User: My target is a GreA/GreB N-terminal domain-containing transcription elongation factor from Candidatus Amesbacteria, possibly just one domain of it.

Target sequence: MKISQLEEKLAELRGQLQRLETEEAEKIRRKRMLADMGDDFRENEGAKMVMEDHNLLHMRIFKLKKEIYEIKKALAAARGYNP

Starting nanobody: QVQLVESGGGLVQPGGSLRLSCAASGSIIDIFDMGWYRQAPGKQRELVAHISDRGTTNYADSVKGRFTISRDNAKNTVYLQMNSLKPEDTAVYYCNEIPFEVIYTGSLPGATPDSWGQGTQVTVSS

In silico complex, binder last:
Amino acid sequence: MKISQLEEKLAELRGQLQRLETEEAEKIRRKRMLADMGDDFRENEGAKMVMEDHNLLHMRIFKLKKEIYEIKKALAAARGYNP
Amino acid sequence: QVQLVESGGGLVQPGGSLRLSCAASGSIIDIFDMGWYRQAPGKQRELVAHISDRGTTNYADSVKGRFTISRDNAKNTVYLQMNSLKPEDTAVYYCNEIPFEVIYTGSLPGATPDSWGQGTQVTVSS
Repeated sequence: MKISQLEEKLAELRGQLQRLETEEAEKIRRKRMLADMGDDFRENEGAKMVMEDHNLLHMRIFKLKKEIYEIKKALAAARGYNP
Repeated sequence: QVQLVESGGGLVQPGGSLRLSCAASGSIIDIFDMGWYRQAPGKQRELVAHISDRGTTNYADSVKGRFTISRDNAKNTVYLQMNSLKPEDTAVYYCNEIPFEVIYTGSLPGATPDSWGQGTQVTVSS
């Protein structure tokens, strides 16, 4: 992959990460709202669904961060940094 | 083959200041999280300062308020400004990119880079 292609890919993935991190922040806010309400129906089902959904998003963010790191290593190598 | 070159160390009095520099062989300072590590005699190498690719900084508790990490992308160089130096800051200082495992977990130290420069000696003694 050429340097310019790697730079474009890195920028694309960083944009995707920013969108997912914004989504994560919104889910944290929603989780706090549910905890403040104290509704035992929501505590049993709604809170469980929110926790499971947040865990899936966290995993997607992890995988994306790992992909970004691999692209950074490839870009570094193409730029002459090969430790 | 050496990929990172540390410089700027020396002998200083307690309370003194030093500025360390880290020059990279490739144009990598703008894409990696970068860090300064130190290793005192008989001790493990520890990460003391971290600058993210977005410019966010983090420091070990032992150096907060005294050390400042920065970078100059145009010069492909990372700096460590060290103020209010103490005898316990005596060590060989190394720069390196931060491994993914450290970035993700935030742990110090976790995984360590495989390759290191020679480092630069900082000695704080009266």

How does the nanobody sit?

Advisor: All structures and binding outcomes here are computed predictions, not measurements. Numbering is sequential along each chain, not an antibody scheme.

The nanobody lies along the target's last helix and tail. In CDR1, I31 and F32 cover target residues around A76, while D30 pairs with target R79. D53 in CDR2 forms salt bridges with target R14 and K72. CDR3 reaches target F62 through Y69, and the framework touches the tail around Y81.

User: Is the I31L variant worse at binding than the starting design?

Advisor: Yes, it is predicted to be worse. Leucine keeps isoleucine's contacts with target K72, L75 and A76 and adds R79, but binder F32 loses target Y81 and binder Q3 loses target P83. Isoleucine's branching may fit better here.

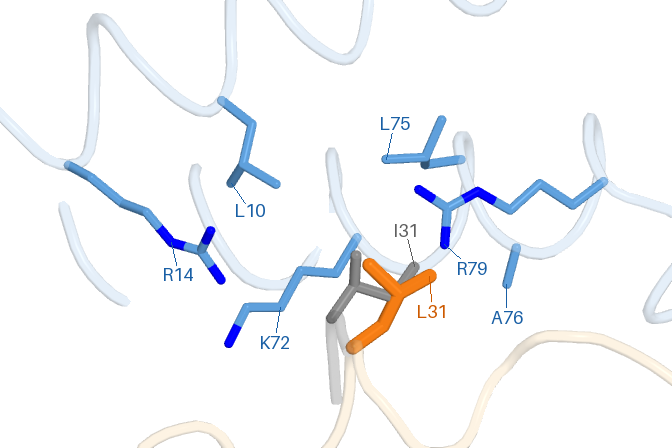
I31L near target K72, L75, A76 and R79, with the old side chain gray, the new one orange and target residues blue. Each close-up shows one of several predicted models, with close polar atoms joined by dashes; some don't hold up in repeat predictions, and the text doesn't count them.

User: Is binding preserved with F100D?

Advisor: Preserved and improved, the prediction says. In CDR3, phenylalanine lies against target F62, K65, K66 and Y69. Aspartate retains K65 and Y69 and forms a salt bridge with K72, and its negative charge probably suits this lysine-rich surface. This becomes the baseline.

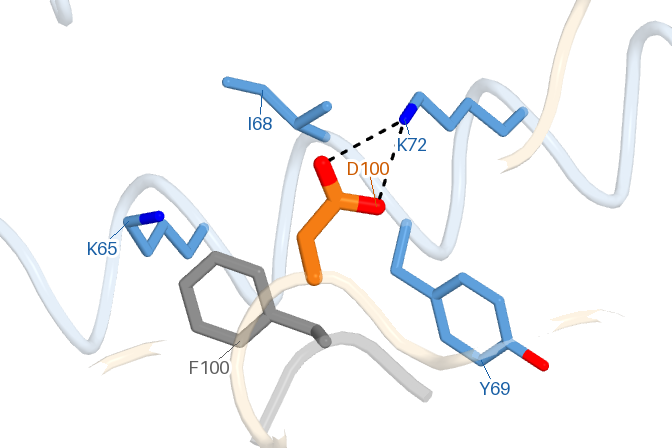
F100D by target K65, I68, Y69 and K72, with the old binder laid onto the new pose.

User: Would F32A hurt the binder's grip?

Advisor: Yes, the predicted grip is far weaker. The phenylalanine ring nestles among target Y69, K72, K73, A76 and Y81. With alanine, no reliable pose emerges, suggesting that the ring anchors the interface.

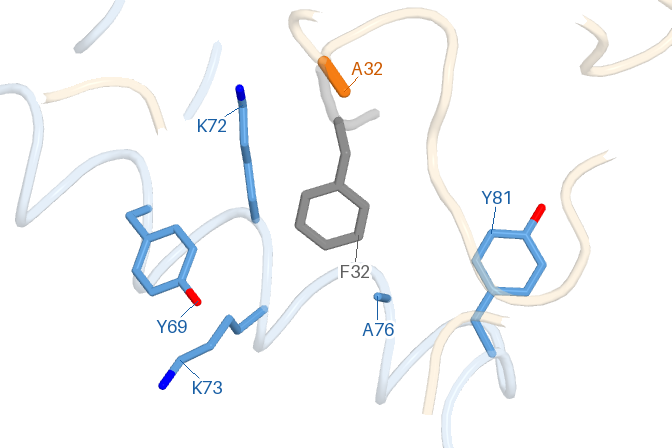
F32A beside target Y69, K72, K73, A76 and Y81.

User: Before I order I31Q, does it hurt binding?

Advisor: Yes, predicted binding suffers badly. Isoleucine rests on target K72, L75, A76 and R79, whereas the glutamine variant has no dependable pose. Taken with leucine, this suggests the site needs both hydrophobicity and a particular shape.

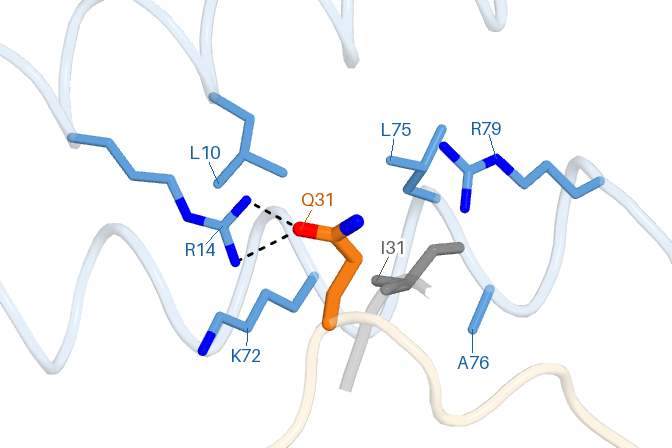
I31Q near target K72, L75, A76 and R79.

User: Is the variant with G26N and Y104G a weaker or stronger partner?

Advisor: Stronger, by prediction. Position 26 in CDR1 goes from grazing target R79 to grazing G80, and position 104 in CDR3 has no stable contact before or after. The contacts don't explain the gain. Both mutations join the baseline.

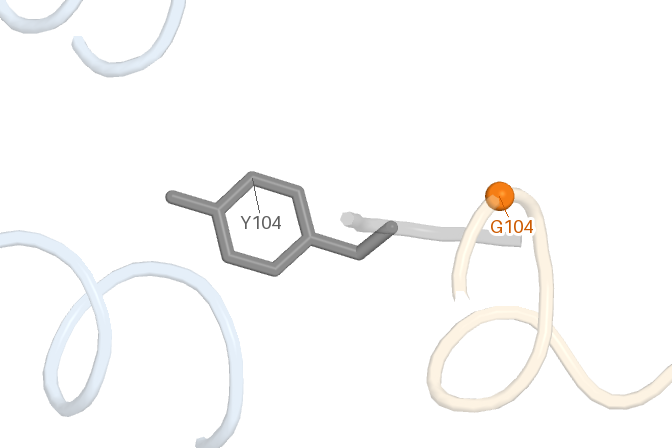
Y104G, with the old binder laid onto the new pose and no target residue close enough to draw.

User: Is the S27M and I28Y variant worse than the baseline?

Advisor: No, it is predicted to be better, and both mutations carry forward. In CDR1, S27's backbone hydrogen bond to target R79 gives way to methionine packing on A76. Position 28 leaves A76, and its tyrosine lies against target G80 and Y81 and hydrogen-bonds to N82's backbone. Binder D30 loses its salt bridge, but covering both helix and tail may outweigh that. Neither mutation can be credited alone.

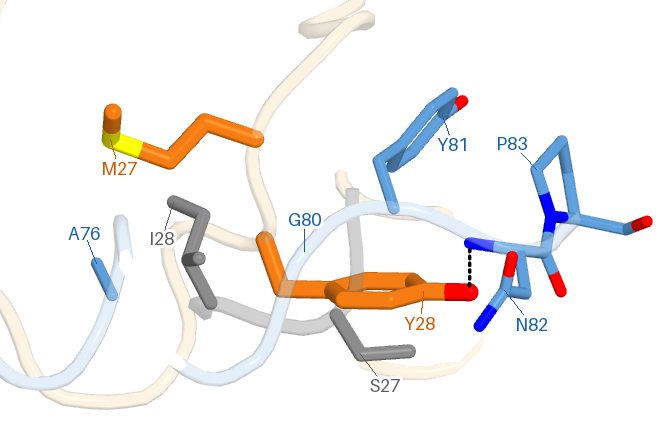
S27M and I28Y near target A76, G80, Y81 and N82.

User: Is binding preserved with the reversion D100F?

Advisor: No, modelled binding is reduced. Phenylalanine packs against target F62, K65 and Y69 but gives up aspartate's salt bridge with K72. Binder E101 also loses target F62, K65 and K66. Binder D53 picks up K72, apparently without making up the loss.

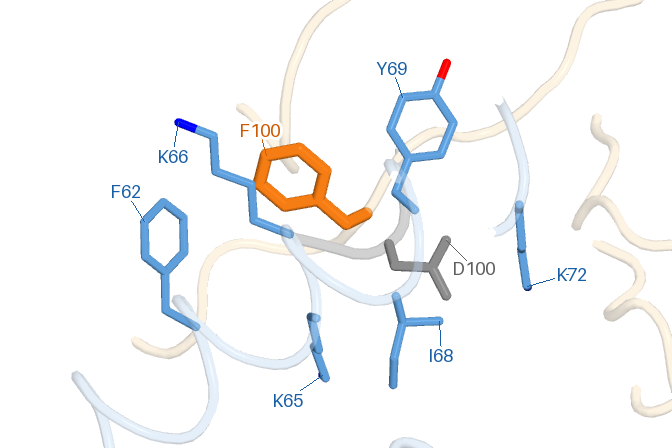
D100F among target F62, K65, Y69 and K72.

User: Would F32Y hurt the grip?

Advisor: Yes, it is expected to weaken binding greatly. Phenylalanine sits among target Y69, K72, K73 and A76, and adding just a hydroxyl leaves no trustworthy pose. Since alanine also fares badly, the site seems to need a large nonpolar group that fits closely.

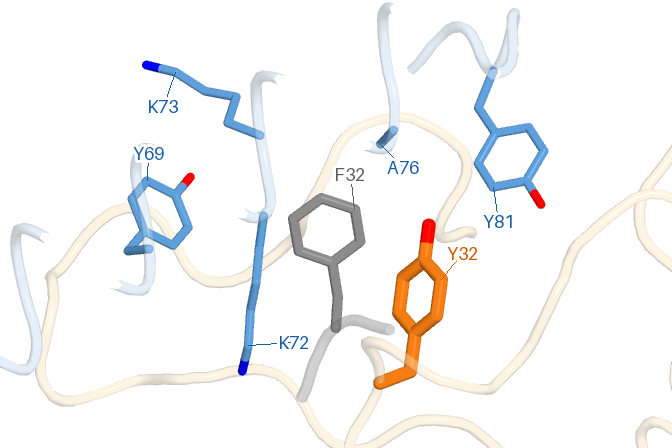
F32Y beside target Y69, K72, K73 and A76.

User: Before I order D100F with P109S, does that hurt binding?

Advisor: Yes, computed binding suffers. Position 100 again trades its salt bridge with target K72 for packing around F62 and Y69, while position 109 in CDR3 makes no lasting contact either way. D100F alone goes the same way, so it is the likely cause.

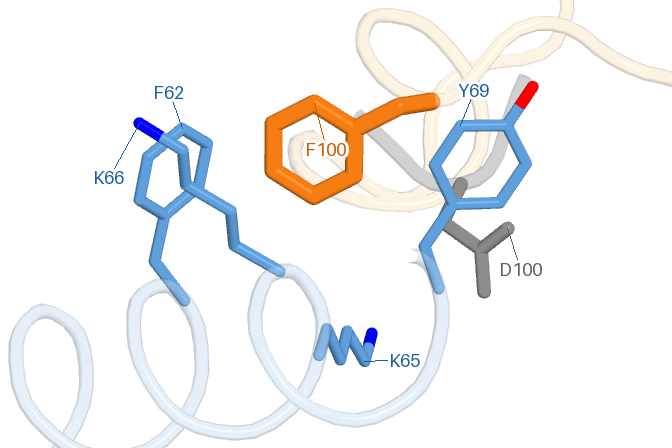
D100F by target F62, K65, K66 and Y69, with the old binder laid onto the new pose.

User: Is the T105S and L108R variant a weaker or stronger partner?

Advisor: Neither, by prediction, so the baseline stays. In CDR3, T105 touches target K65 and makes a backbone hydrogen bond to H58. Serine instead meets target F62, as does arginine at the previously unengaged position 108. The exchanges may roughly cancel.

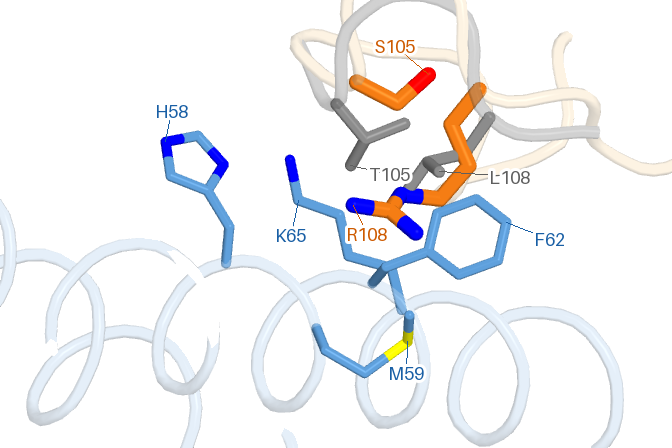
T105S and L108R near target H58, F62 and K65.

User: Is the Y28L and D53S variant worse than the baseline?

Advisor: Yes, far worse in the prediction, with no credible pose. Leucine cannot supply the side-chain hydrogen bonding that tyrosine offers the target's tail, and serine cannot form D53's salt bridge with target R14. Either loss, or both, could be responsible.

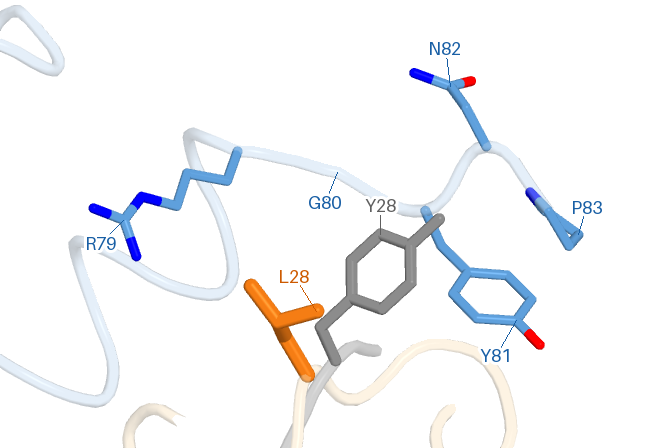
Y28L near target G80, Y81 and N82, with the variant laid onto the earlier design's pose.

User: Is binding preserved with P109Y?

Advisor: Yes, predicted binding is essentially preserved. Neither proline nor tyrosine settles against the target, so the ring seems to have nothing to engage. The baseline keeps proline.

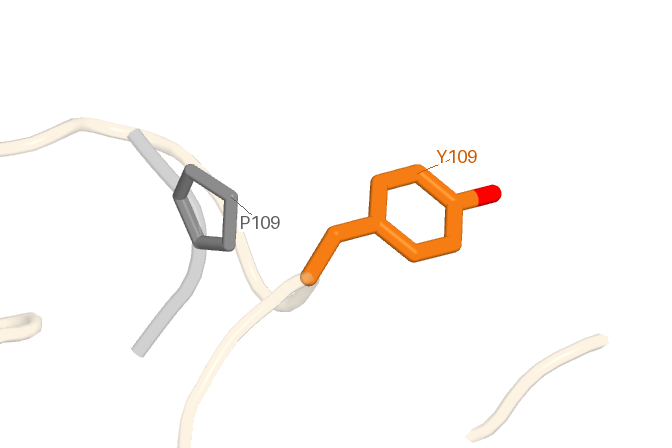
P109Y, with the old binder laid onto the new pose and no target residue within drawing range.

User: Would D100R with I103P hurt the grip?

Advisor: Yes, the modelled grip weakens, and the pose changes. Position 100 abandons target K72 for H58. Position 103 loses its backbone hydrogen bond to target K65 and meets N55 and M59 instead. The lysines may repel arginine, and proline cannot donate a backbone hydrogen bond, but the two effects aren't separated.

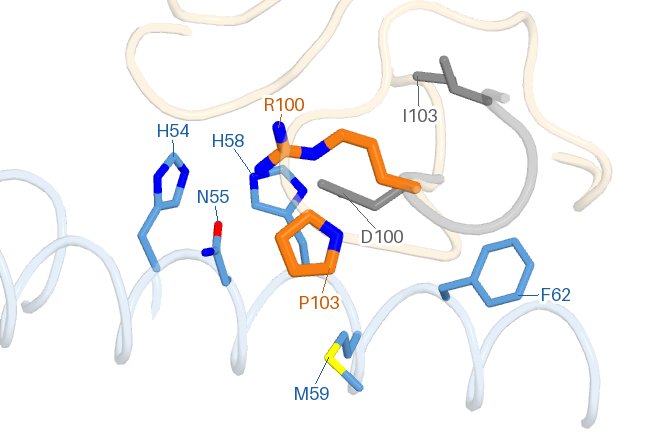
D100R and I103P near target N55, H58 and M59, with the old binder laid onto the new pose.

User: Before I order P109F with G110D, does that hurt binding?

Advisor: No, it is predicted to be essentially neutral. Neither CDR3 position holds a target contact before or after, which probably explains why a ring and a charge are tolerated. Neither is kept.

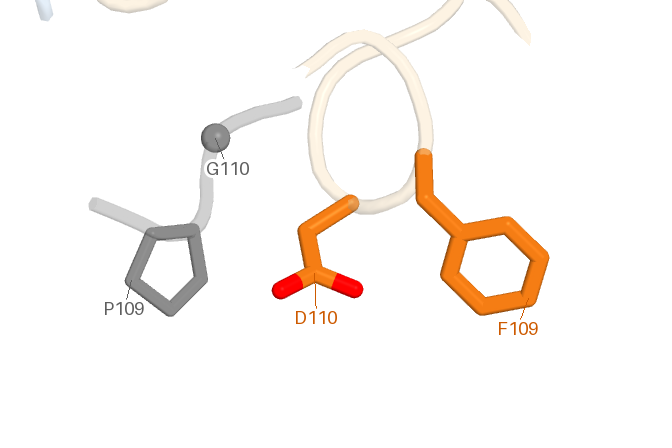
P109F and G110D, with the old binder laid onto the new pose and no target residue near enough to show.

User: Is the N26G variant a weaker or stronger partner?

Advisor: Apparently neither, in the model. Both residues only brush target Y81. This hints that Y104G drives the earlier paired gain, although the neighboring residues now differ. N26 stays.

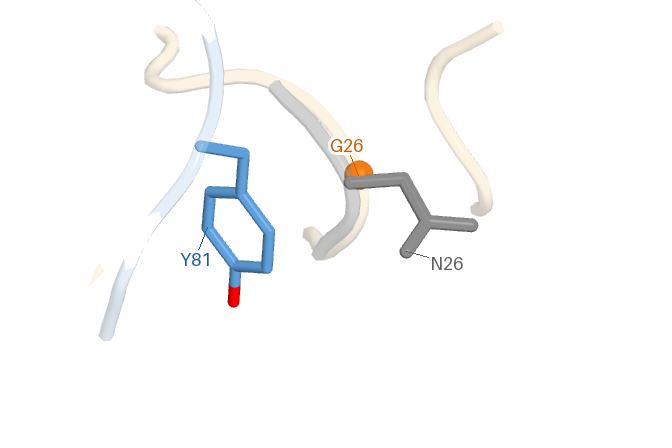
N26G beside target Y81.

User: Is the T105P variant worse than the baseline?

Advisor: No, their predicted binding is comparable, and threonine stays. The backbone hydrogen bond switches from target H58 to K65, proline touches target E24, and binder D33 gains a salt bridge with target K72. This edge of the interface seems adaptable.

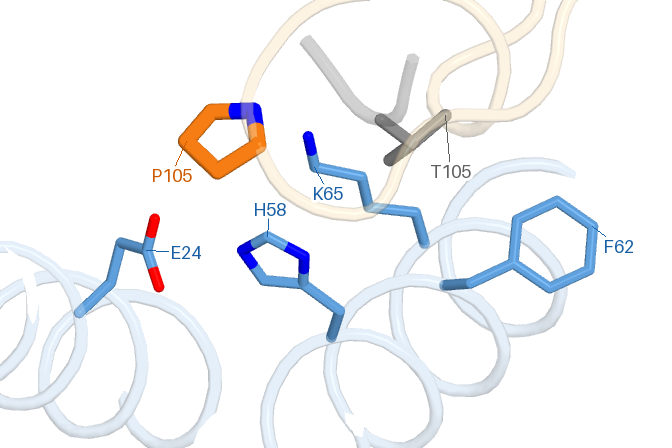
T105P near target E24, H58, F62 and K65.

User: Which design is best overall?

Advisor: The one carrying G26N, S27M, I28Y, F100D and Y104G. It is predicted to bind far better than the start, with moderate confidence in its interface.

Final sequence: QVQLVESGGGLVQPGGSLRLSCAASNMYIDIFDMGWYRQAPGKQRELVAHISDRGTTNYADSVKGRFTISRDNAKNTVYLQMNSLKPEDTAVYYCNEIPDEVIGTGSLPGATPDSWGQGTQVTVSS

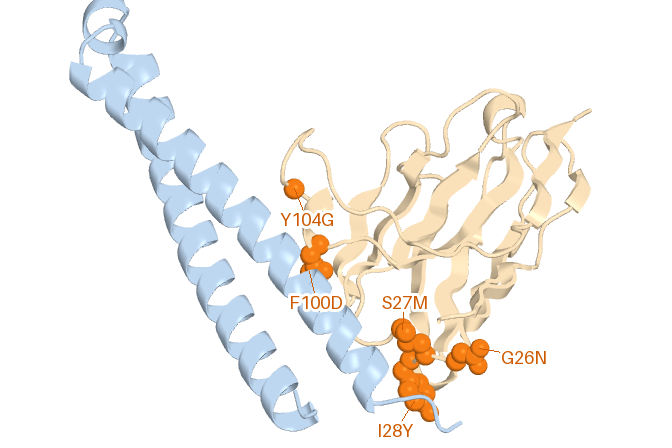
The final complex, with the target pale blue, the binder pale orange and side chains that differ from the start as orange spheres.

User: What does this target want from a binder?

Advisor: The predictions favor a closely fitted hydrophobic core: phenylalanine at binder position 32, among target Y69, K72, K73 and A76, and isoleucine at 31, against K72 and L75. They favor aspartate at 100, paired with target K72, with binder E101 alongside K65 and K66. Methionine at 27 and tyrosine at 28 are favored as a pair, covering target A76 and the tail.

They disfavor even conservative swaps at 31 and 32, phenylalanine at 100, and D100R combined with I103P. Keeping Y28 and D53, which pairs with target R14, looks prudent because replacing both costs so much. Binder positions 26, 105 and 108 to 110 appear tolerant, so the priority is nonpolar fit around target A76 with negative charge beside the helix's lysines.